# A nanobody against the putative HNH nuclease YajD

The surface our nanobody covers is a helix near the C terminus of YajD, a putative HNH nuclease from Bacillota, together with neighbouring loops. It offers hydrophobic and aromatic side chains among many charged ones, and the binder meets it with its framework, CDR2 and CDR3.

Here is the target: MFNFYKTSVWKSRREKILRRDKYCCRECKRYGKNREATTVHHVNPLEDYPQWRLESWNLISLCGKCHEKMHDRITDKLTALGLQWVERVERMKKIG

And here is the starting binder: ELQLVESGGGLVQAGGSLTVSCAASGFTVSSLYMGWSRQAPGKERELVAMIYKKGSTNYADTVEGRFTISRDNAKNTLYLQMNSLKPEDTAMYYCVAFDFSGARSGKPLTLYWGQGTQVTVSG

Every structure and binding effect we discuss is computed rather than measured. Numbering runs sequentially along each chain, without an antibody scheme. Mutations are always in the binder, and each variant is built on and compared with the incumbent, our best design so far.

## 1. Positions 54 and 108

Lys54 to Asp in CDR2, with Pro108 to Ser in CDR3, is predicted to strongly favor binding. Lys54 has no lasting partner, whereas Asp54 forms a salt bridge with the target's Lys77. Position 108 rests on target Trp52 either way. Charge pairing is a plausible explanation, though we cannot separate the mutations. Both go forward in the new incumbent.

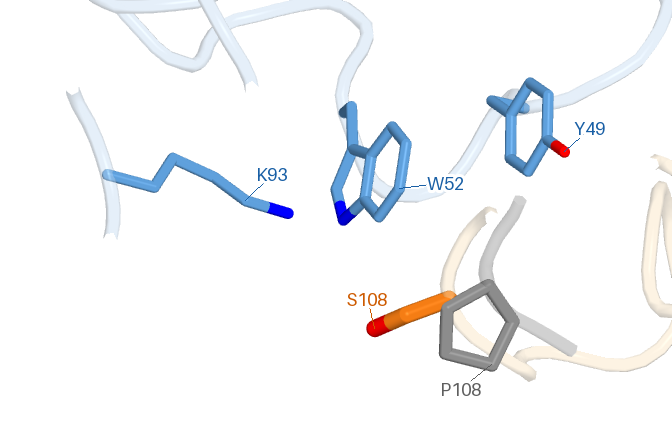
Pro108 to Ser, with the old side chain gray, the new one orange, and target Tyr49, Trp52 and Lys93 blue. Only one of the repeated predictions is pictured each time, with dashes for its possible hydrogen bonds; some don't hold up in repeat predictions, and the text doesn't count them.

## 2. Positions 100 and 103

Here Phe100 to Val and Ala103 to Asn, both in CDR3, sharply lower predicted binding. In the incumbent both positions touch target Tyr49, and Phe100 also covers target Leu83. The variant cannot be placed reliably, so lost hydrophobic packing is only an inference.

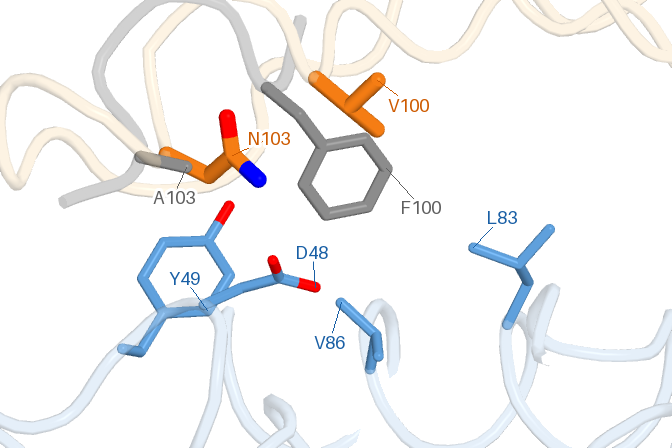
Phe100 to Val and Ala103 to Asn, with target Asp48, Tyr49, Leu83 and Val86.

## 3. Position 100

Phe100 to Asp alone seems to diminish modelled affinity. The ring's contacts with target Tyr49 and Leu83 disappear, and a short carboxylate probably suits that nonpolar patch poorly. The binder's Ser108 gains a hydrogen bond to target Lys93, without making up the difference.

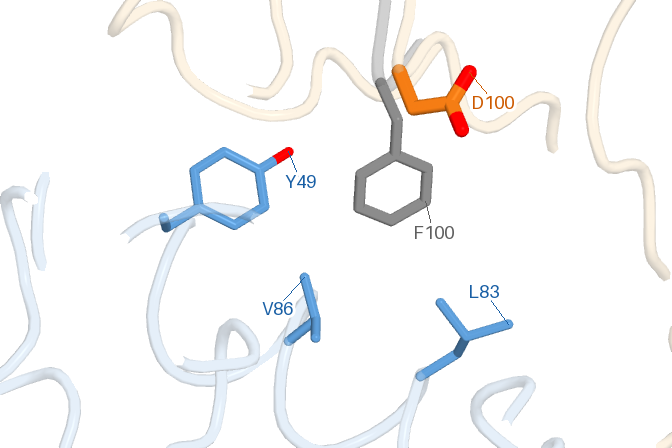
Phe100 to Asp, with target Tyr49, Leu83 and Val86.

## 4. Position 33

Tyr33 to Leu, in CDR1, has an essentially neutral influence on predicted binding. Tyrosine only grazes the target's Leu83, while leucine settles against it. An added contact need not bring an advantage, and we keep Tyr33.

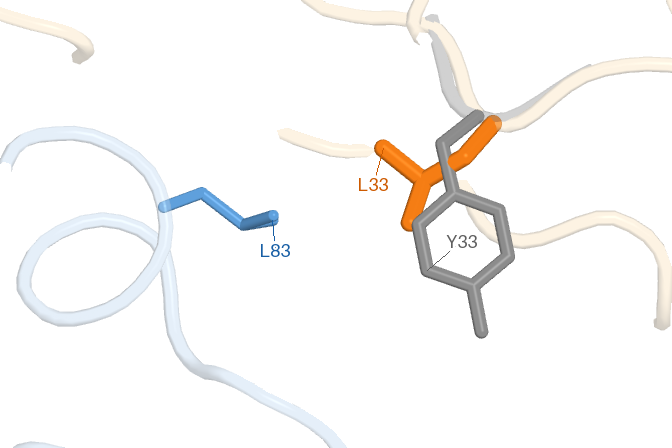
Tyr33 to Leu, with target Leu83.

## 5. Positions 54 and 56

Here Asp54 to Phe and Ser56 to Arg, in CDR2, greatly lower computed binding. Ser56 merely brushes target Lys77; arginine reaches further, pairing with target Asp72 and lying against Ile74 and Thr75. Phe54, however, gives up the salt bridge to Lys77 and finds no replacement. That loss may outweigh the new contacts, or the arginine may carry its own cost.

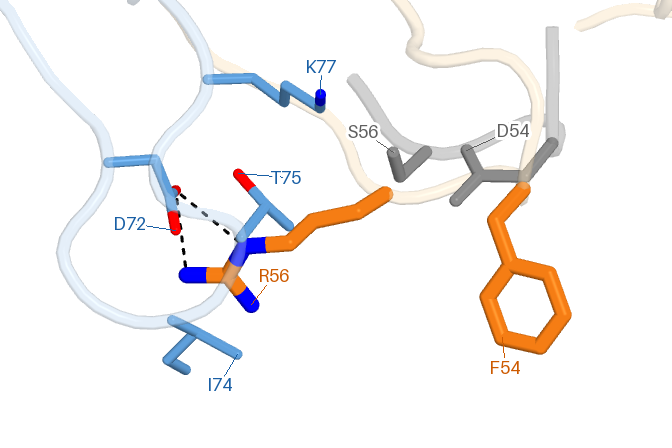
Asp54 to Phe and Ser56 to Arg, with target Asp72, Ile74, Thr75 and Lys77.

## 6. Position 58

Asn58 to Ala, in CDR2, seems to diminish predicted affinity severely. Asparagine sits against target Thr79 and hydrogen bonds to the backbone of Ala80, where the target's loop becomes helix. With alanine, no dependable binding arrangement emerges. This single mutation suggests that the small amide helps position the binder.

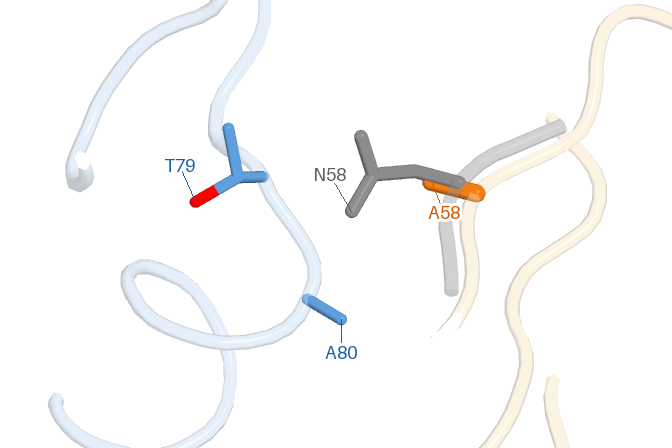
Asn58 to Ala, with target Thr79 and Ala80.

## 7. Positions 98 and 111

Phe98 to Lys with Leu111 to Val, within CDR3, is expected to strongly disfavor binding. Both original residues lie along the target helix, Phe98 against Leu83, Val86 and Glu87, and Leu111 against Glu87 and Glu90. The variant's placement is uncertain. Despite the nearby glutamates, this stretch may need nonpolar coverage more than a positive charge.

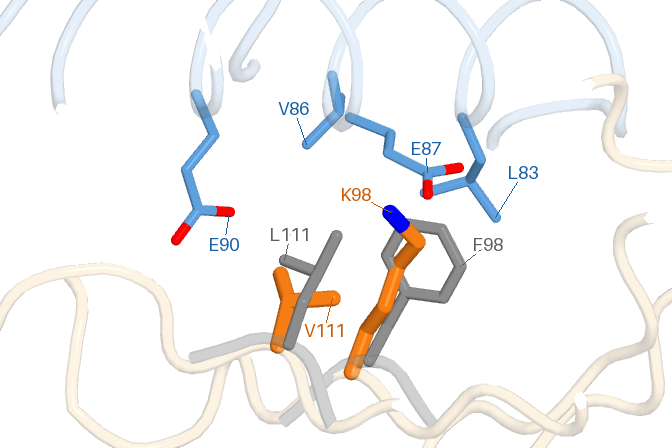
Phe98 to Lys and Leu111 to Val, with target Leu83, Val86, Glu87 and Glu90.

## 8. Position 104

Here Arg104 to Pro, in CDR3, lowers modelled binding. Arginine hydrogen bonds to the backbone of target Glu47, and its own backbone bonds to that of target Asp48. Proline keeps neither contact, plausibly because it lacks both a side-chain donor and a backbone NH. Binder Ser108 again reaches target Lys93 without compensating.

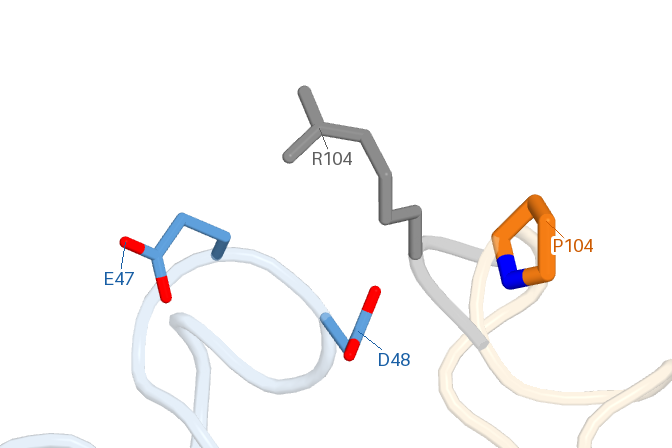
Arg104 to Pro, with target Glu47 and Asp48.

## 9. Position 56

Ser56 to Tyr appears to diminish computed affinity. Where serine hardly meets target Lys77, tyrosine lies against the target's Asp72, Thr75 and Lys77 and hydrogen bonds to Asp72. These richer contacts do not explain the decline.

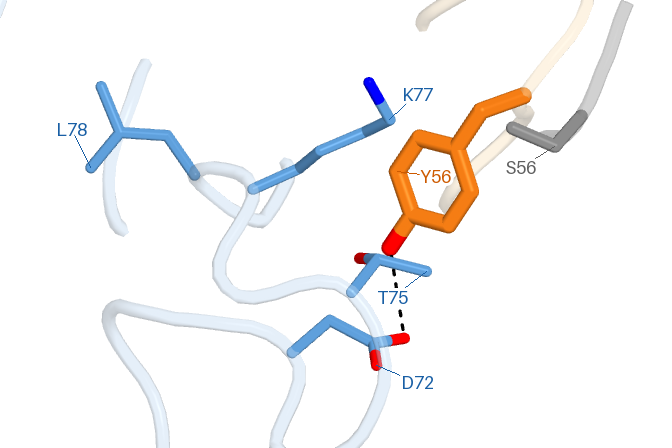
Ser56 to Tyr, with target Asp72, Thr75, Lys77 and Leu78.

## 10. Positions 58 and 107

Asn58 to Val in CDR2, with Lys107 to His in CDR3, heavily disfavors predicted binding. Lys107 only skims target Tyr49 and Gln51, whereas Asn58 makes a hydrogen bond to target Ala80 that valine's side chain cannot. We have no trustworthy structure for the variant, but the alanine result makes position 58 the likelier cause.

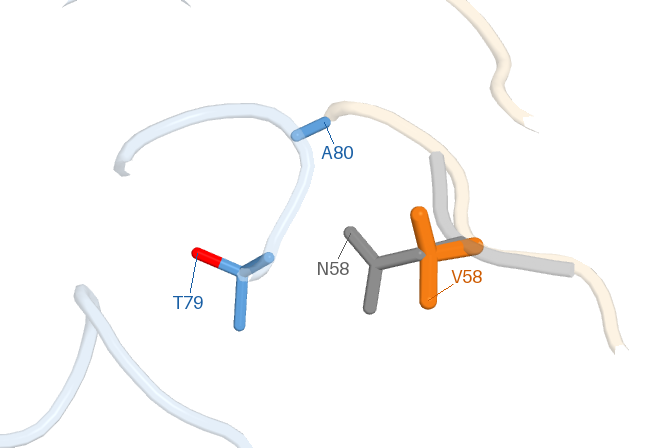
Asn58 to Val, with target Thr79 and Ala80.

## 11. Position 100

Here Phe100 to Leu lowers expected binding. Leucine loses the contact with target Leu83 and scarcely reaches Tyr49. Elsewhere, the binder's framework Arg45 loses its backbone hydrogen bond to target Gln84. Being hydrophobic is apparently not enough at position 100; the ring's reach and shape probably matter too.

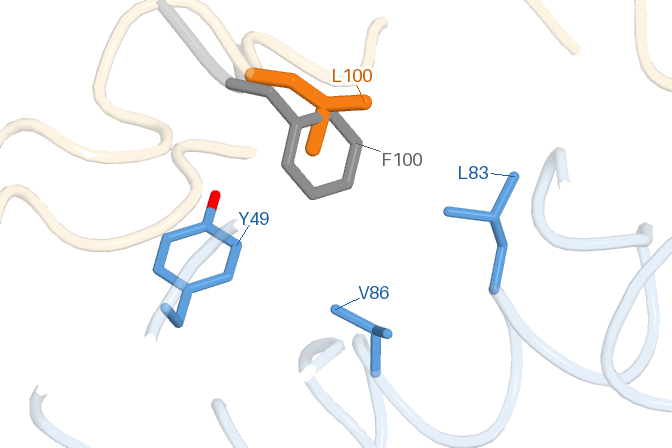
Phe100 to Leu, with target Tyr49, Leu83 and Val86.

## 12. Positions 54 and 98

Asp54 to Gly with Phe98 to Val seems to diminish modelled affinity greatly. One mutation removes the charge that pairs with target Lys77, and the other removes the ring covering target Leu83, Val86 and Glu87. Either could hurt, and the resulting complex is too uncertain to interpret.

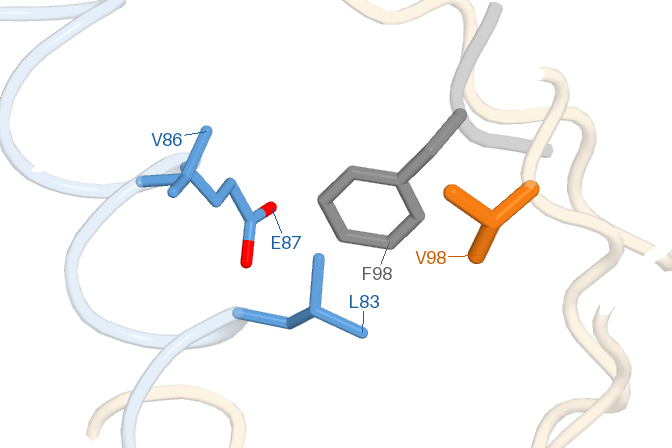
Phe98 to Val, with target Leu83, Val86 and Glu87.

## 13. Position 33

Tyr33 to Phe has little influence on computed binding. Removing the hydroxyl turns a faint contact with target Leu83 into no persistent contact. Taken with the leucine variant, this suggests a peripheral position that accepts different hydrophobic residues. The incumbent stands.

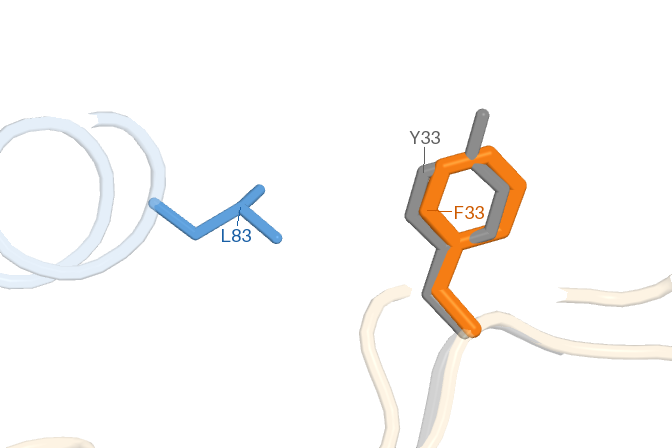
Tyr33 to Phe, with target Leu83.

## 14. Positions 100 and 103

Here Phe100 to Trp and Ala103 to Trp lower predicted binding. Trp100 retains the packing against target Tyr49 and Leu83 and adds a hydrogen bond to Tyr49. Trp103 touches Tyr49, as alanine does, and extends to target Gln51. The contacts leave the result unexplained, although two bulky rings might strain the loop.

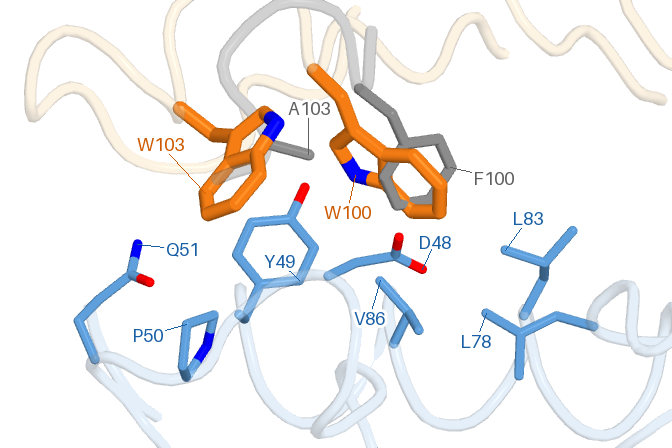
Phe100 to Trp and Ala103 to Trp, with target residues including Tyr49, Gln51 and Leu83.

## 15. Positions 52 and 56

Tyr52 to Met with Ser56 to Glu, in CDR2, appears to cut computed affinity sharply. Tyr52 leans on target Lys77 and hydrogen bonds to the backbone of target Leu78, while Ser56 makes little contact. Methionine cannot replace that hydroxyl, but with no convincing placement of the variant, we cannot excuse the glutamate either.

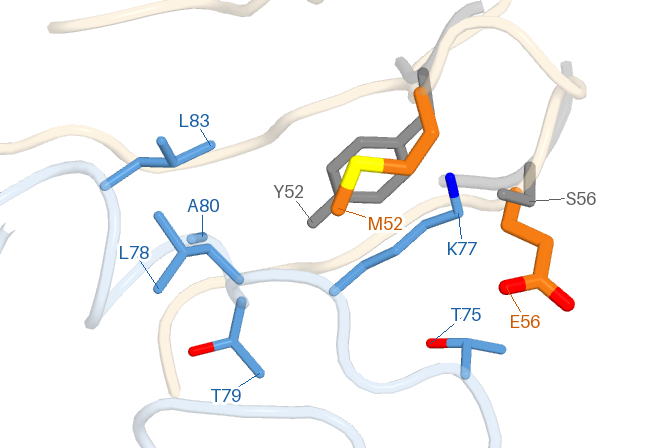
Tyr52 to Met and Ser56 to Glu, with target residues including Thr75, Lys77 and Leu78.

## 16. Positions 54 and 106

Asp54 to Trp in CDR2, with Gly106 to Tyr in CDR3, is predicted to strongly disfavor binding. Tryptophan cannot form the salt bridge with target Lys77, and tyrosine adds bulk where glycine just brushes target Gln51. The binding geometry is unresolved, so lost charge pairing and a disturbed loop both remain possible.

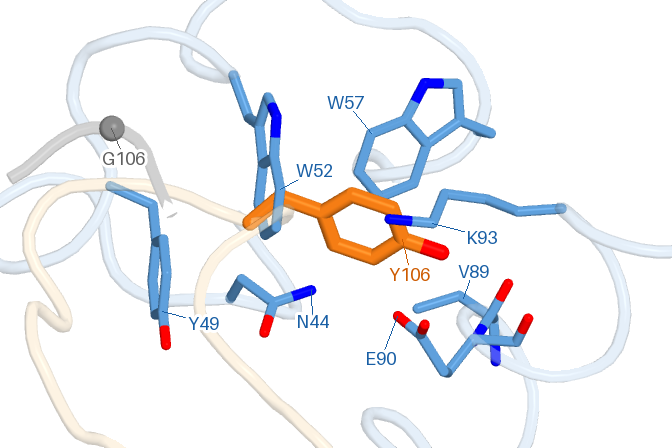
Gly106 to Tyr, laid onto the incumbent's pose, with target residues including Tyr49, Trp52, Glu90 and Lys93.

## 17. Positions 58 and 104

Here Asn58 to Val and Arg104 to Ala steeply lower modelled binding. The original side chains both hydrogen bond to target backbone, at Ala80 and Glu47 respectively, and neither replacement can. No reliable complex emerges, as with the other variants lacking Asn58, though each mutation's share is unknown.

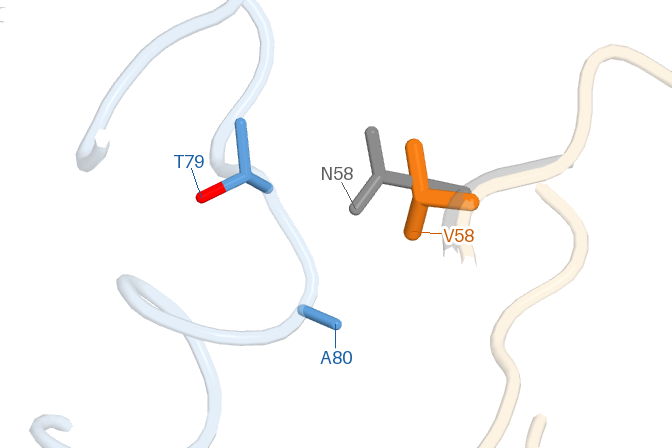
Asn58 to Val, with target Thr79 and Ala80.

## 18. Position 109

Leu109 to Pro, in CDR3, seems to enhance predicted affinity. Leucine sits loosely by the target's Asn44, Tyr49, Trp52, Val86 and Glu90; proline nestles against all but Asn44. Binder Phe100 also gains contact with target Val86, and binder Ser108 hydrogen bonds to target Lys93. The compact, rigid ring may seat CDR3 more closely. This variant becomes the incumbent.

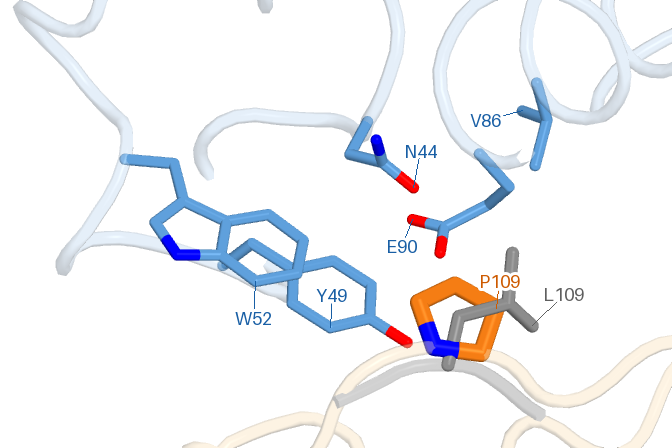
Leu109 to Pro, with target Asn44, Tyr49, Trp52, Val86 and Glu90.

## What this target wants

Our best design carries Lys54 to Asp, Pro108 to Ser and Leu109 to Pro. Its predicted binding is far better than the starting binder's, and its interface is modelled with moderate confidence.

Here is its sequence: ELQLVESGGGLVQAGGSLTVSCAASGFTVSSLYMGWSRQAPGKERELVAMIYKDGSTNYADTVEGRFTISRDNAKNTLYLQMNSLKPEDTAMYYCVAFDFSGARSGKSPTLYWGQGTQVTVSG

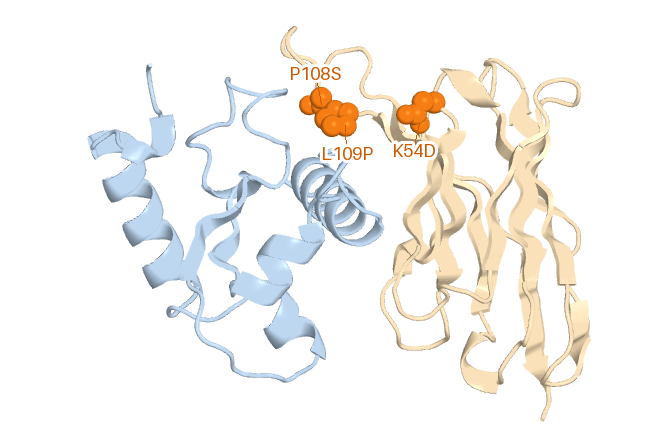
The final complex, with the target pale blue, the binder pale orange, and side chains that differ from the start as orange spheres.

The predictions favor a hydrophobic centre over the target's Leu83 and Val86 and the adjoining Tyr49 and Trp52. On the binder, that means phenylalanine at 100, probably also at 98, and proline at 109. In CDR2 they favor Asn58 and, on evidence from paired mutations, Tyr52 for hydrogen bonds to target backbone, with Asp54 opposite target Lys77. Arg104 is preferred to proline, although it shows no steady contact in the final complex.

Other binder contacts go untested: Glu44 pairs with target Arg30, Arg88 and Arg91, Asp61 with target Lys69, and Leu47 and Met50 cover target Ala80 and Leu83.

Binder position 33 appears tolerant, but the predictions argue against shrinking the central rings, removing CDR2's polar anchors, enlarging Ser56, or placing tryptophans at both 100 and 103. On this surface they favor a close fit and well-placed polar groups, and extra contacts alone are no guarantee of either.